# Minibinder mutations against a dirigent protein

Target, a dirigent protein from flowering plants (Mesangiospermae): MVFWAHLALEFERTLKLSVLGWSSLRAKSPLALGKEKLTRLHFYFHDIVSGKKPTAITIAQASTTNQSSTLFDLLYMADDPLTQGPELTSKIVGRAQGLYGSADQQQLGHILAMSFGFTYGKYNGSTLSIFGRNPALNLVREMPIVGGTGAFRLARAVAFAKTYWLNITSGDVIVEYNVTVIHY

Starting binder, 70 residues: MPPPFEFTEDGGYTLNVLPKDENGFLDLDALEAFAEQIEDPEQRRKHRKLVRELKESPAVLRRFYRALMR

Co-folded model of the target and the binder:
Amino acid sequence: MVFWAHLALEFERTLKLSVLGWSSLRAKSPLALGKEKLTRLHFYFHDIVSGKKPTAITIAQASTTNQSSTLFDLLYMADDPLTQGPELTSKIVGRAQGLYGSADQQQLGHILAMSFGFTYGKYNGSTLSIFGRNPALNLVREMPIVGGTGAFRLARAVAFAKTYWLNITSGDVIVEYNVTVIHY
Amino acid sequence: MPPPFEFTEDGGYTLNVLPKDENGFLDLDALEAFAEQIEDPEQRRKHRKLVRELKESPAVLRRFYRALMR
């Protein structure tokens, strides 16, 4: 028996175990995704800028933003609760975390870059990510979901948002979301 | 036909109509004209007050647009 043949087998086995770690992460190849599932999510997004514990804060603005009819250069960081009903005391089902702002010098052109992280129910620990244009003057706003994690890995989805309630004096808003997800 | 704003007792409101002008901004003249179709006097009064504030104050109009960013 050649001693080097034993070493070669031991090296190959070690490499195979390392690759199999990566292989378990690749278990859901396109050819082995399983049956599609259709899931509909419904929740309320609370953006609170008033009071002692705001959920969103301005992180950037130009000195001329207050004079701009489009609010160009205004950017917020947000960490907003997602609730089952429209009341803030309703069951928290997740959080929306990310950025929103104005990105058009000439017209109303808002952008939303948010991760929706679920913290309750069968999708606890899973996320969906919105990145796109918010057509602010549409009553129902279609926004693209660019991806997801966990239960929503490789998902295709679309979000529809509707302003449920706002108070212009406080600046606080509740947005109703309906999200349709195709996943595996 | 529902009014453009349905005011609640907490000082907030829901939105039913958002008319746009030809440049893609809020059409404040169209909003003002809707007041004549609002049957509830209290809702009509609040509607006229809000539209006046939007027309007269750039700061209020900007806060309205900011509220729609998400």
């Amino acid at each position: 028996m050649v001693f080097w043949a034993h070493l070669a087998l031991e090296f190959e086995r070690t490499l195979k175990l390392s690759v199999l770690g990566w292989s378990s992460l690749r278990a859901k190849s396109p050819l082995a995704l399983g049956k599609e599932k259709l899931t509909r999510l419904h929740f309320y997004f609370h953006d609170i800028v008033s009071g002692k514990k705001p959920t969103a804060i301005t992180i950037a603005q130009a000195s001329t933003t207050n004079q701009s009819s489009t609010l160009f250069d205004l950017l917020y960081m947000a960490d907003d609760p997602l609730t089952q009903g429209p009341e803030l005391t309703s069951k928290i089902v997740g959080r929306a975390q990310g950025l929103y702002g104005s990105a058009d010098q000439q017209q109303l052109g808002h952008i939303l870059a948010m991760s929706f992280g679920f913290t309750y129910g069968k999708y606890n620990g899973s996320t969906l990510s919105i990145f796109g244009r918010n057509p602010a003057l549409n009553l129902v706003r279609e926004m693209p979901i660019v991806g997801g994690t966990g239960a929503f890995r490789l998902a295709r989805a679309v979000a529809f948002a509707k302003t449920y309630w706002l108070n212009i004096t406080s600046g606080d808003v509740i947005v109703e979301y309906n999200v349709t997800v195709i996943h595996y | 036909m529902p009014p453009p704003f349905e005011f609640t007792e907490d000082g907030g409101y829901t939105l039913n109509v958002l008319p746009k002008d030809e440049n893609g901004f809020l059409d404040l003249d169209a909003l003002e004209a809707f007041a004549e179709q609002i049957e509830d006097p209290e809702q009509r009064r609040k509607h006229r007050k809000l539209v006046r504030e939007l027309k007269e104050s750039p700061a209020v109009l900007r806060r309205f647009y900011r509220a729609l960013m998400r």

The site spans several strands of the target and their neighboring loops. The binder's second strand pairs with target Leu166, and its third helix and C-terminus lie among target Asp47, Leu71, Tyr100 and His110. A binder loop reaches target Gln107, Leu108, Leu137 and Asn138.

All structures and binding effects here are computed estimates, and none has been tested experimentally. Each candidate adds mutations to the baseline, the best binder so far, and is compared with it.

## 1. p.Leu26Val and p.Tyr65Phe

Should p.Leu26Val and p.Tyr65Phe be made together, recognition of the target is predicted to deteriorate. The binder's Val26, in a loop, rests against target Leu137, which leucine only grazes. In the third helix, Phe65 keeps the tyrosine's contact with target Leu108. However, binder Arg66 loses its packing against target Tyr76, and binder Leu68 loses target Asn134 and Ala136. These losses may outweigh the gain, but neither mutation can be blamed individually.

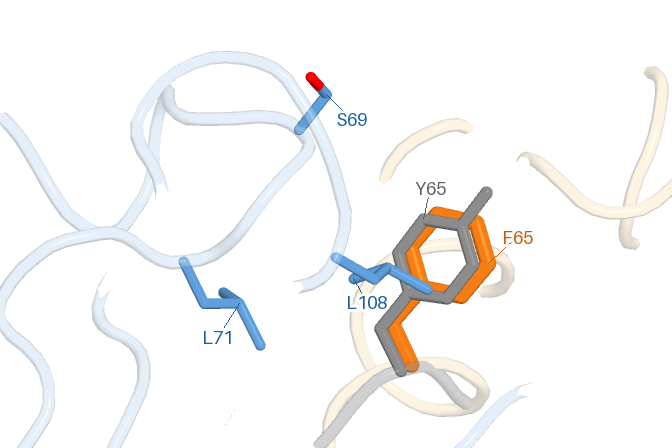
The p.Tyr65Phe site with target Ser69, Leu71 and Leu108, showing the old side chain in gray, the new one in orange and target residues in blue. Here and below, any dashes link polar atoms that lie close in one sampled model; the text goes by what most predictions agree on, which may be fewer bonds.

## 2. p.Asn16Trp

Assuming the binder acquires p.Asn16Trp, the complex is expected to be less stable. The original loop asparagine hardly meets target Leu139, whereas tryptophan leans against target Lys162. Binder Thr14 gains a hydrogen bond to the backbone of target Tyr164, but binder Phe25 loses target Gln107. Accommodating the large ring may shift the binder at a cost elsewhere.

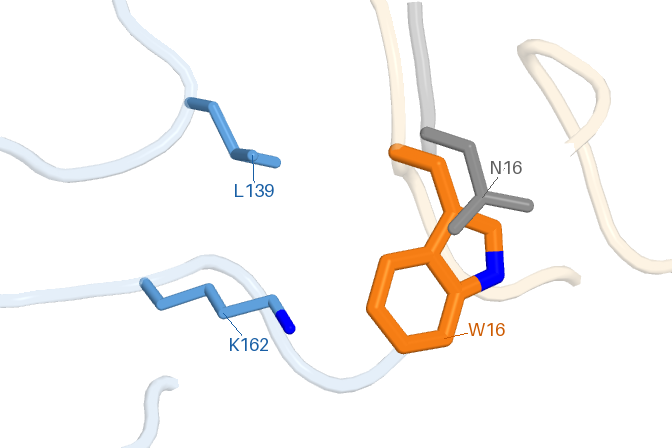
The p.Asn16Trp site with target Leu139 and Lys162.

## 3. p.Thr14Ser

Relative to the baseline, p.Thr14Ser makes the predicted interaction stronger. The mutation removes a methyl group from the binder's second strand while keeping the hydroxyl. Both residues only brush target Tyr164, so the contacts do not explain the gain. Ser14 is carried forward in the new baseline.

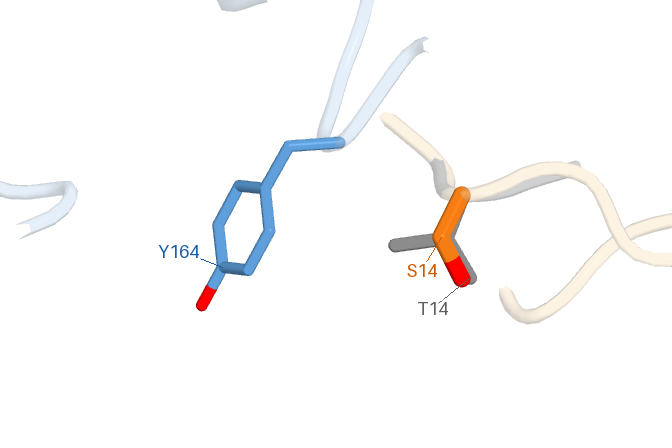
The p.Thr14Ser site with target Tyr164.

## 4. p.Gly12Ala

With p.Gly12Ala, recognition is predicted to deteriorate. Glycine in the binder's second strand has only marginal contact with target residues 165 to 167. Alanine takes over the backbone hydrogen bond to target Leu166 from binder Tyr13, and binder Thr8 and Asp10 lose their hydrogen bonds to target Trp165. The added methyl appears to shift the strand pairing, and new packing by binder Phe5 and Tyr13 does not compensate.

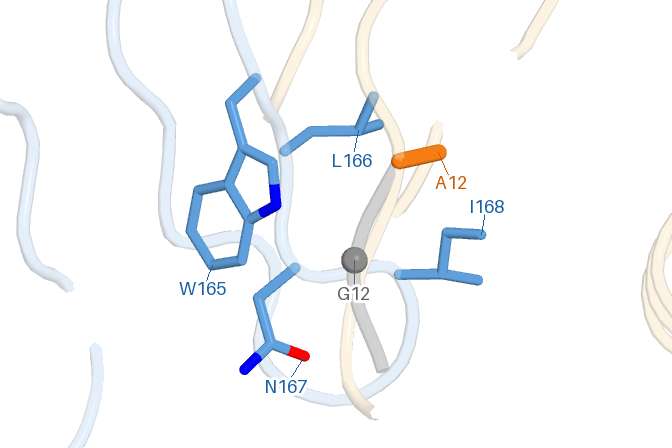
The p.Gly12Ala site with target Trp165, Leu166, Asn167 and Ile168.

## 5. p.Tyr13Phe and p.Met69Asn

If the binder acquires p.Tyr13Phe and p.Met69Asn, the modeled complex is about as stable as before. Binder Phe13 preserves the strand pairing and reaches target Ile168. In the third helix, Asn69 gives up methionine's contacts with target Leu71, Leu74 and Asn134 but forms hydrogen bonds to target Ser102 and His110. Binder Leu68 also loses target Asn134 and Ala136. Gains and losses may cancel, though the two mutations cannot be judged separately. Neither is retained.

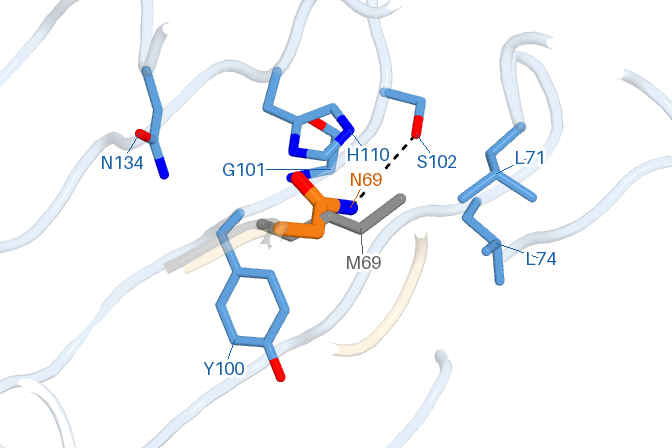
The p.Met69Asn site with target Leu71, Leu74, Tyr100, Gly101, Ser102, His110 and Asn134.

## 6. p.Tyr13Ala

Compared with the baseline, p.Tyr13Ala leaves the predicted interaction neither stronger nor weaker. Removing the ring ends this residue's packing against target Leu166, but their backbone hydrogen bond survives, and binder Leu50 now meets target Ile168. The aromatic ring therefore seems dispensable, plausibly because strand pairing relies on main-chain atoms. The baseline keeps Tyr13.

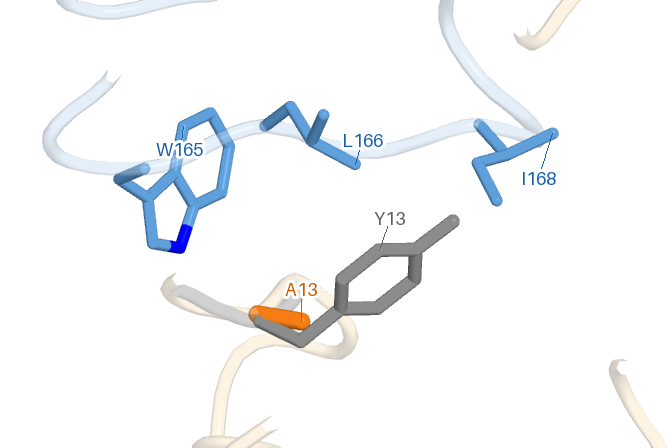
The p.Tyr13Ala site with target Trp165, Leu166 and Ile168.

## 7. p.Lys20Tyr

Should p.Lys20Tyr be made, recognition is expected to deteriorate. The binder's loop lysine lays its carbon chain against target Leu137 and hydrogen-bonds to target Asn138. Tyrosine keeps only the first contact, probably because its rigid ring cannot place a donor in the same spot. A new backbone hydrogen bond from binder Leu68 to target His110 does not make up the difference.

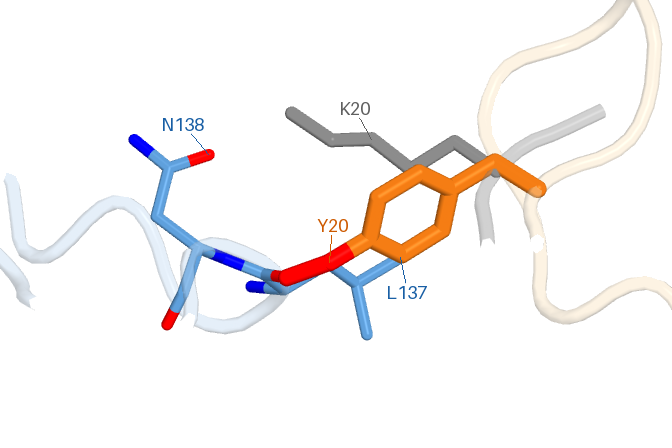
The p.Lys20Tyr site with target Leu137 and Asn138.

## 8. p.Arg63Trp

Assuming the binder acquires p.Arg63Trp, the complex is predicted to be far less stable. Like arginine, tryptophan at this third-helix position touches target Ile168 and hydrogen-bonds to its backbone, and it also reaches target Gly171. The contacts do not account for so large a drop. Losing the positive charge or introducing a rigid, bulky ring could be responsible.

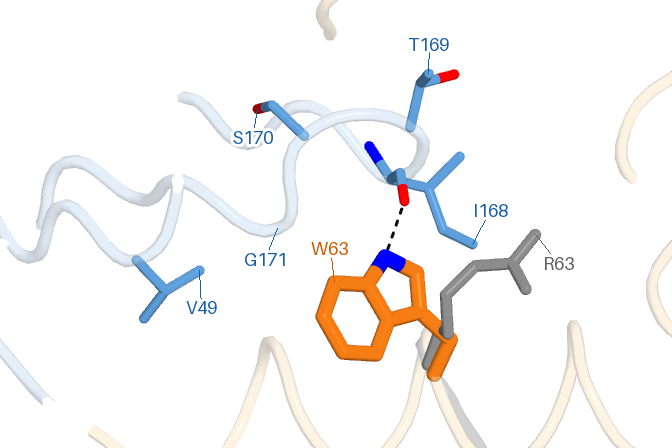
The p.Arg63Trp site with target Val49, Ile168, Thr169, Ser170 and Gly171.

## 9. p.Leu68Met

Against the baseline, p.Leu68Met makes no clear difference to predicted binding. Near the end of the binder's third helix, either residue sits against target Ala136 and uses its backbone to hydrogen-bond with target Asn134. The two are similar in size and both nonpolar, which likely makes them interchangeable here. Leu68 stays.

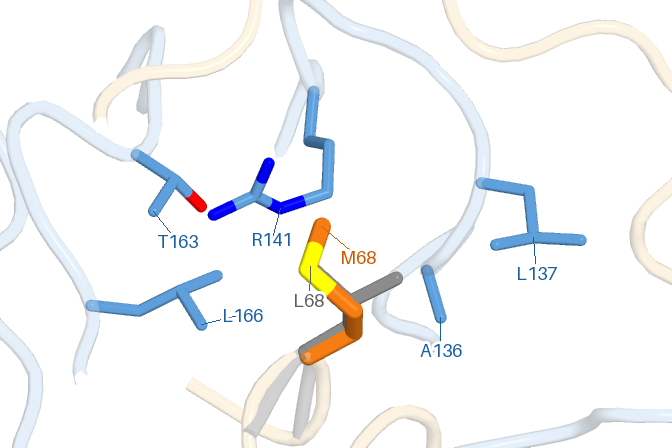
The p.Leu68Met site with target Ala136, Leu137, Arg141, Thr163 and Leu166.

## 10. p.Asn16Gly and p.Arg66Glu

When p.Asn16Gly and p.Arg66Glu are made together, recognition is predicted to improve. Binder Gly16, like asparagine, has only slight contact with target Leu139. In the third helix, Glu66 reproduces the baseline arginine's packing against target Leu74 and Tyr76 and its hydrogen bond to Tyr76, whose hydroxyl can partner either charge.

Arg66 forms a salt bridge with target Asp47 in the starting model but not in this baseline, so the charge reversal breaks no such pair. The unchanged contacts leave the gain unexplained, and neither mutation can be credited alone. Both enter the baseline.

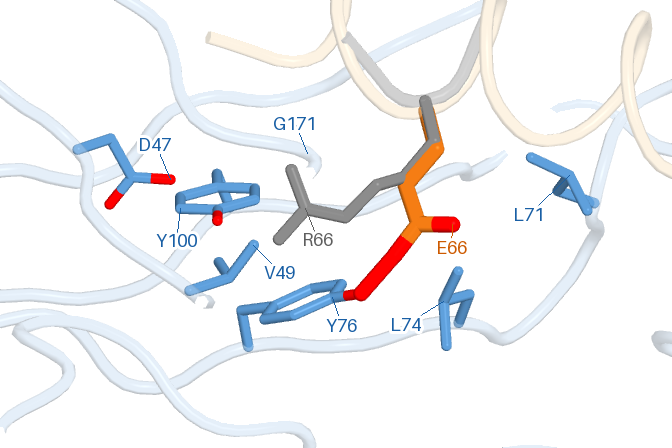
The p.Arg66Glu site with target Asp47, Val49, Leu71, Leu74, Tyr76, Tyr100 and Gly171.

## 11. p.Phe25Leu

If the binder takes on p.Phe25Leu, the computed complex is about as stable as before. Phenylalanine in this binder loop covers target Thr70, Gln107 and Leu108. The smaller leucine no longer reaches Thr70 but holds the other two, suggesting that an aliphatic side chain is enough for this patch. The mutation is not adopted.

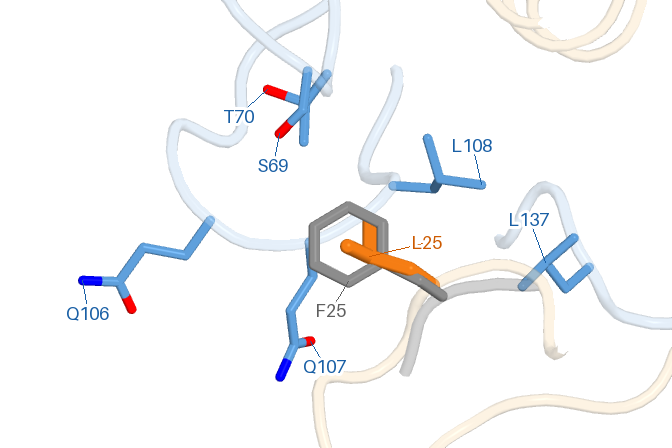
The p.Phe25Leu site with target Ser69, Thr70, Gln106, Gln107, Leu108 and Leu137.

## 12. p.Phe25Met

Relative to the baseline, p.Phe25Met leaves the predicted interaction essentially unchanged. The flexible, nonpolar methionine keeps phenylalanine's contacts with target Thr70, Gln107 and Leu108, which probably explains the tie. Elsewhere, binder Asn23 gains a backbone hydrogen bond to target Gln107 and binder Ala67 meets target Leu166, while binder Glu66 loses its packing against target Tyr76. Phe25 remains.

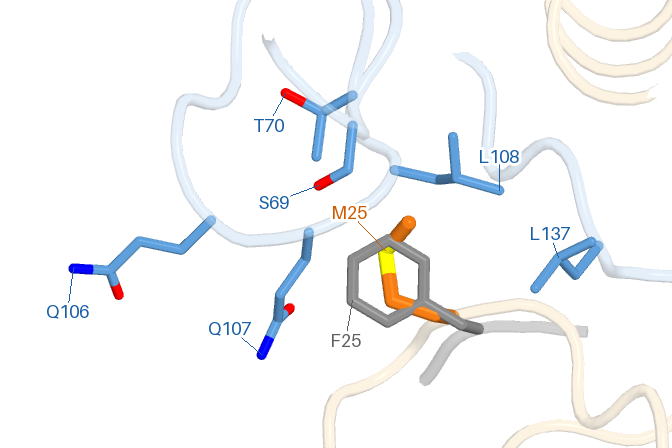
The p.Phe25Met site with target Ser69, Thr70, Gln106, Gln107, Leu108 and Leu137.

## 13. p.Phe25Tyr

Should p.Phe25Tyr be made, recognition is predicted to deteriorate. Tyrosine hydrogen-bonds to target Ser69 and lies against it and target Thr70, abandoning target Gln107 and Leu108. The hydroxyl seems to draw the ring off the patch that phenylalanine, leucine and methionine all cover. Binder Glu66 also loses its packing against target Tyr76, but that happens with Met25 at no net cost.

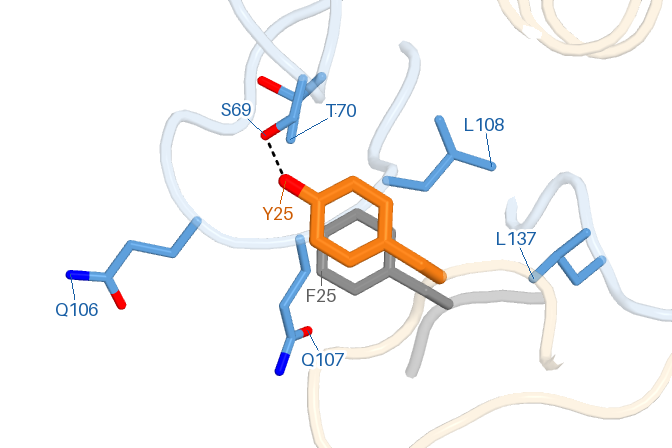
The p.Phe25Tyr site with target Ser69, Thr70, Gln106, Gln107, Leu108 and Leu137.

## 14. p.Tyr13Met

Assuming the binder acquires p.Tyr13Met, the complex is expected to be more stable. Methionine keeps the backbone pairing and side-chain contact with target Leu166 and extends to target Ile168. Binder Gly11 gains a backbone hydrogen bond to target Asn167, while binder Leu50 and Ala67 settle against target Ile168 and Leu166, respectively.

A flexible nonpolar chain may let this whole region fit more closely. No single contact clearly explains the gain, since Phe13 also reaches Ile168 in its double mutant and the Leu50 contact also appears with Ala13. Met13 joins the baseline.

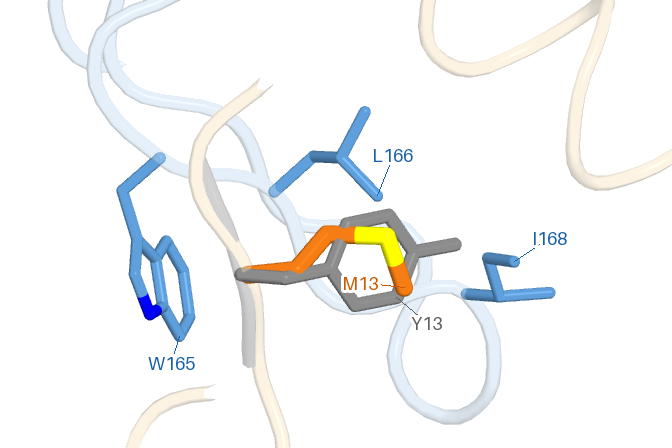
The p.Tyr13Met site with target Trp165, Leu166 and Ile168.

## 15. p.Gly24Ala

Compared with the baseline, p.Gly24Ala makes the predicted interaction much weaker. The binder's loop glycine skims target Leu108 and Leu137, whereas alanine has no consistent target contact. Binder Gly11, Leu15 and Lys20 lose contacts with target Asn167, Leu166 and Leu137, respectively, although the binder's C-terminal residues gain some with target Leu108 and His110. Glycine permits backbone angles that alanine disfavors, so a distorted loop may be displacing the binder.

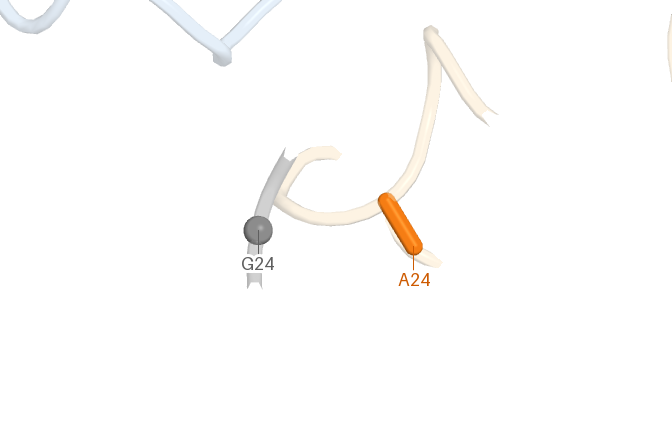
The p.Gly24Ala site with the old binder laid onto the new pose, where no target residue is close enough to be drawn.

## 16. p.Phe25Glu and p.Leu50Tyr

With both p.Phe25Glu and p.Leu50Tyr, recognition is predicted to deteriorate. Binder Glu25 gives up the packing against target Thr70, Gln107 and Leu108, retaining only faint contacts nearby. In the second helix, Tyr50 touches target Ile168 as leucine does. Binder Leu18 gains target Leu137, but binder Gly11 and Phe64 lose target Asn167 and Ile168, respectively. A carboxylate probably suits the Leu108 patch poorly, though Tyr50 may share the blame.

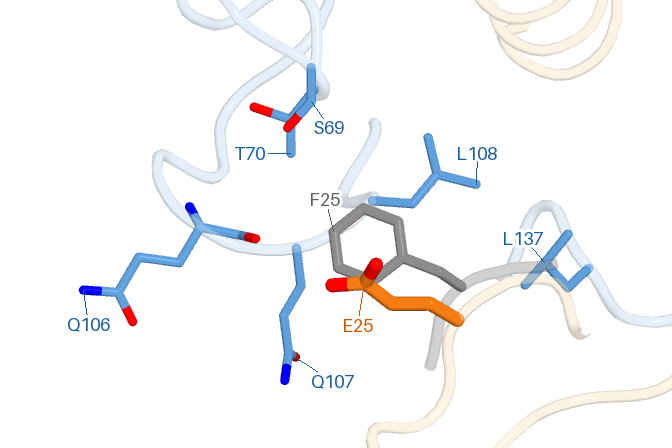
The p.Phe25Glu site with target Ser69, Thr70, Gln106, Gln107, Leu108 and Leu137.

## 17. p.Lys20Arg

Should the binder acquire p.Lys20Arg, the modeled complex is about as stable as before. Arginine preserves both the contact with target Leu137 and the hydrogen bond to target Asn138. Together with the tyrosine result, this suggests that the position needs a long, flexible chain ending in a donor. The baseline keeps Lys20.

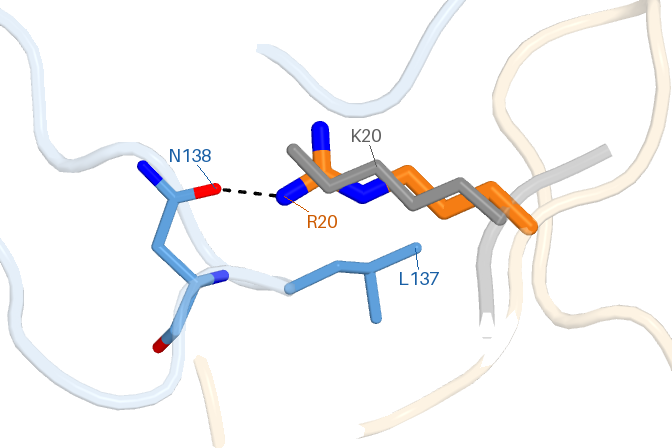
The p.Lys20Arg site with target Leu137 and Asn138.

## Resulting design

The best design overall is candidate 14, which carries p.Tyr13Met, p.Thr14Ser, p.Asn16Gly and p.Arg66Glu. It is predicted to bind far better than the starting binder, and its interface is modeled with confidence.

Final sequence: MPPPFEFTEDGGMSLGVLPKDENGFLDLDALEAFAEQIEDPEQRRKHRKLVRELKESPAVLRRFYEALMR

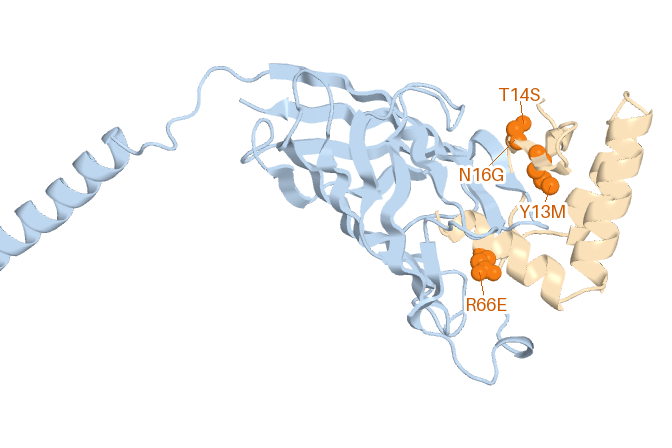
The whole final complex, with the target in pale blue, the binder in pale orange and side chains that differ from the start as orange spheres.

## What the target wants from a binder

The predictions favor backbone pairing between binder residue 13 and target Leu166, flanked by hydrogen bonds from binder Thr8 and Asp10 to target Trp165. Methionine does best at 13 and serine at 14. Nonpolar binder residues 13, 15, 50, 64 and 67 cover the patch around target Leu166 and Ile168.

In the binder loop, the models prefer lysine or arginine at 20 to span target Leu137 and Asn138, and phenylalanine, leucine or methionine at 25 to cover target Gln107 and Leu108.

At the binder's C-terminal end, Glu66 hydrogen-bonds to target Tyr76, although its predicted benefit is seen only together with Gly16. Leucine or methionine suits position 68. Binder Met69 nestles among target Leu71, Leu74, Tyr100 and His110, and binder Arg70 makes a salt bridge with target Asp47 and several hydrogen bonds, though no candidate tests its replacement.

The predictions disfavor tryptophan at binder position 16, tyrosine at 20 or 25, and alanine in place of Gly12. Above all, they argue against alanine in place of Gly24 and tryptophan in place of Arg63.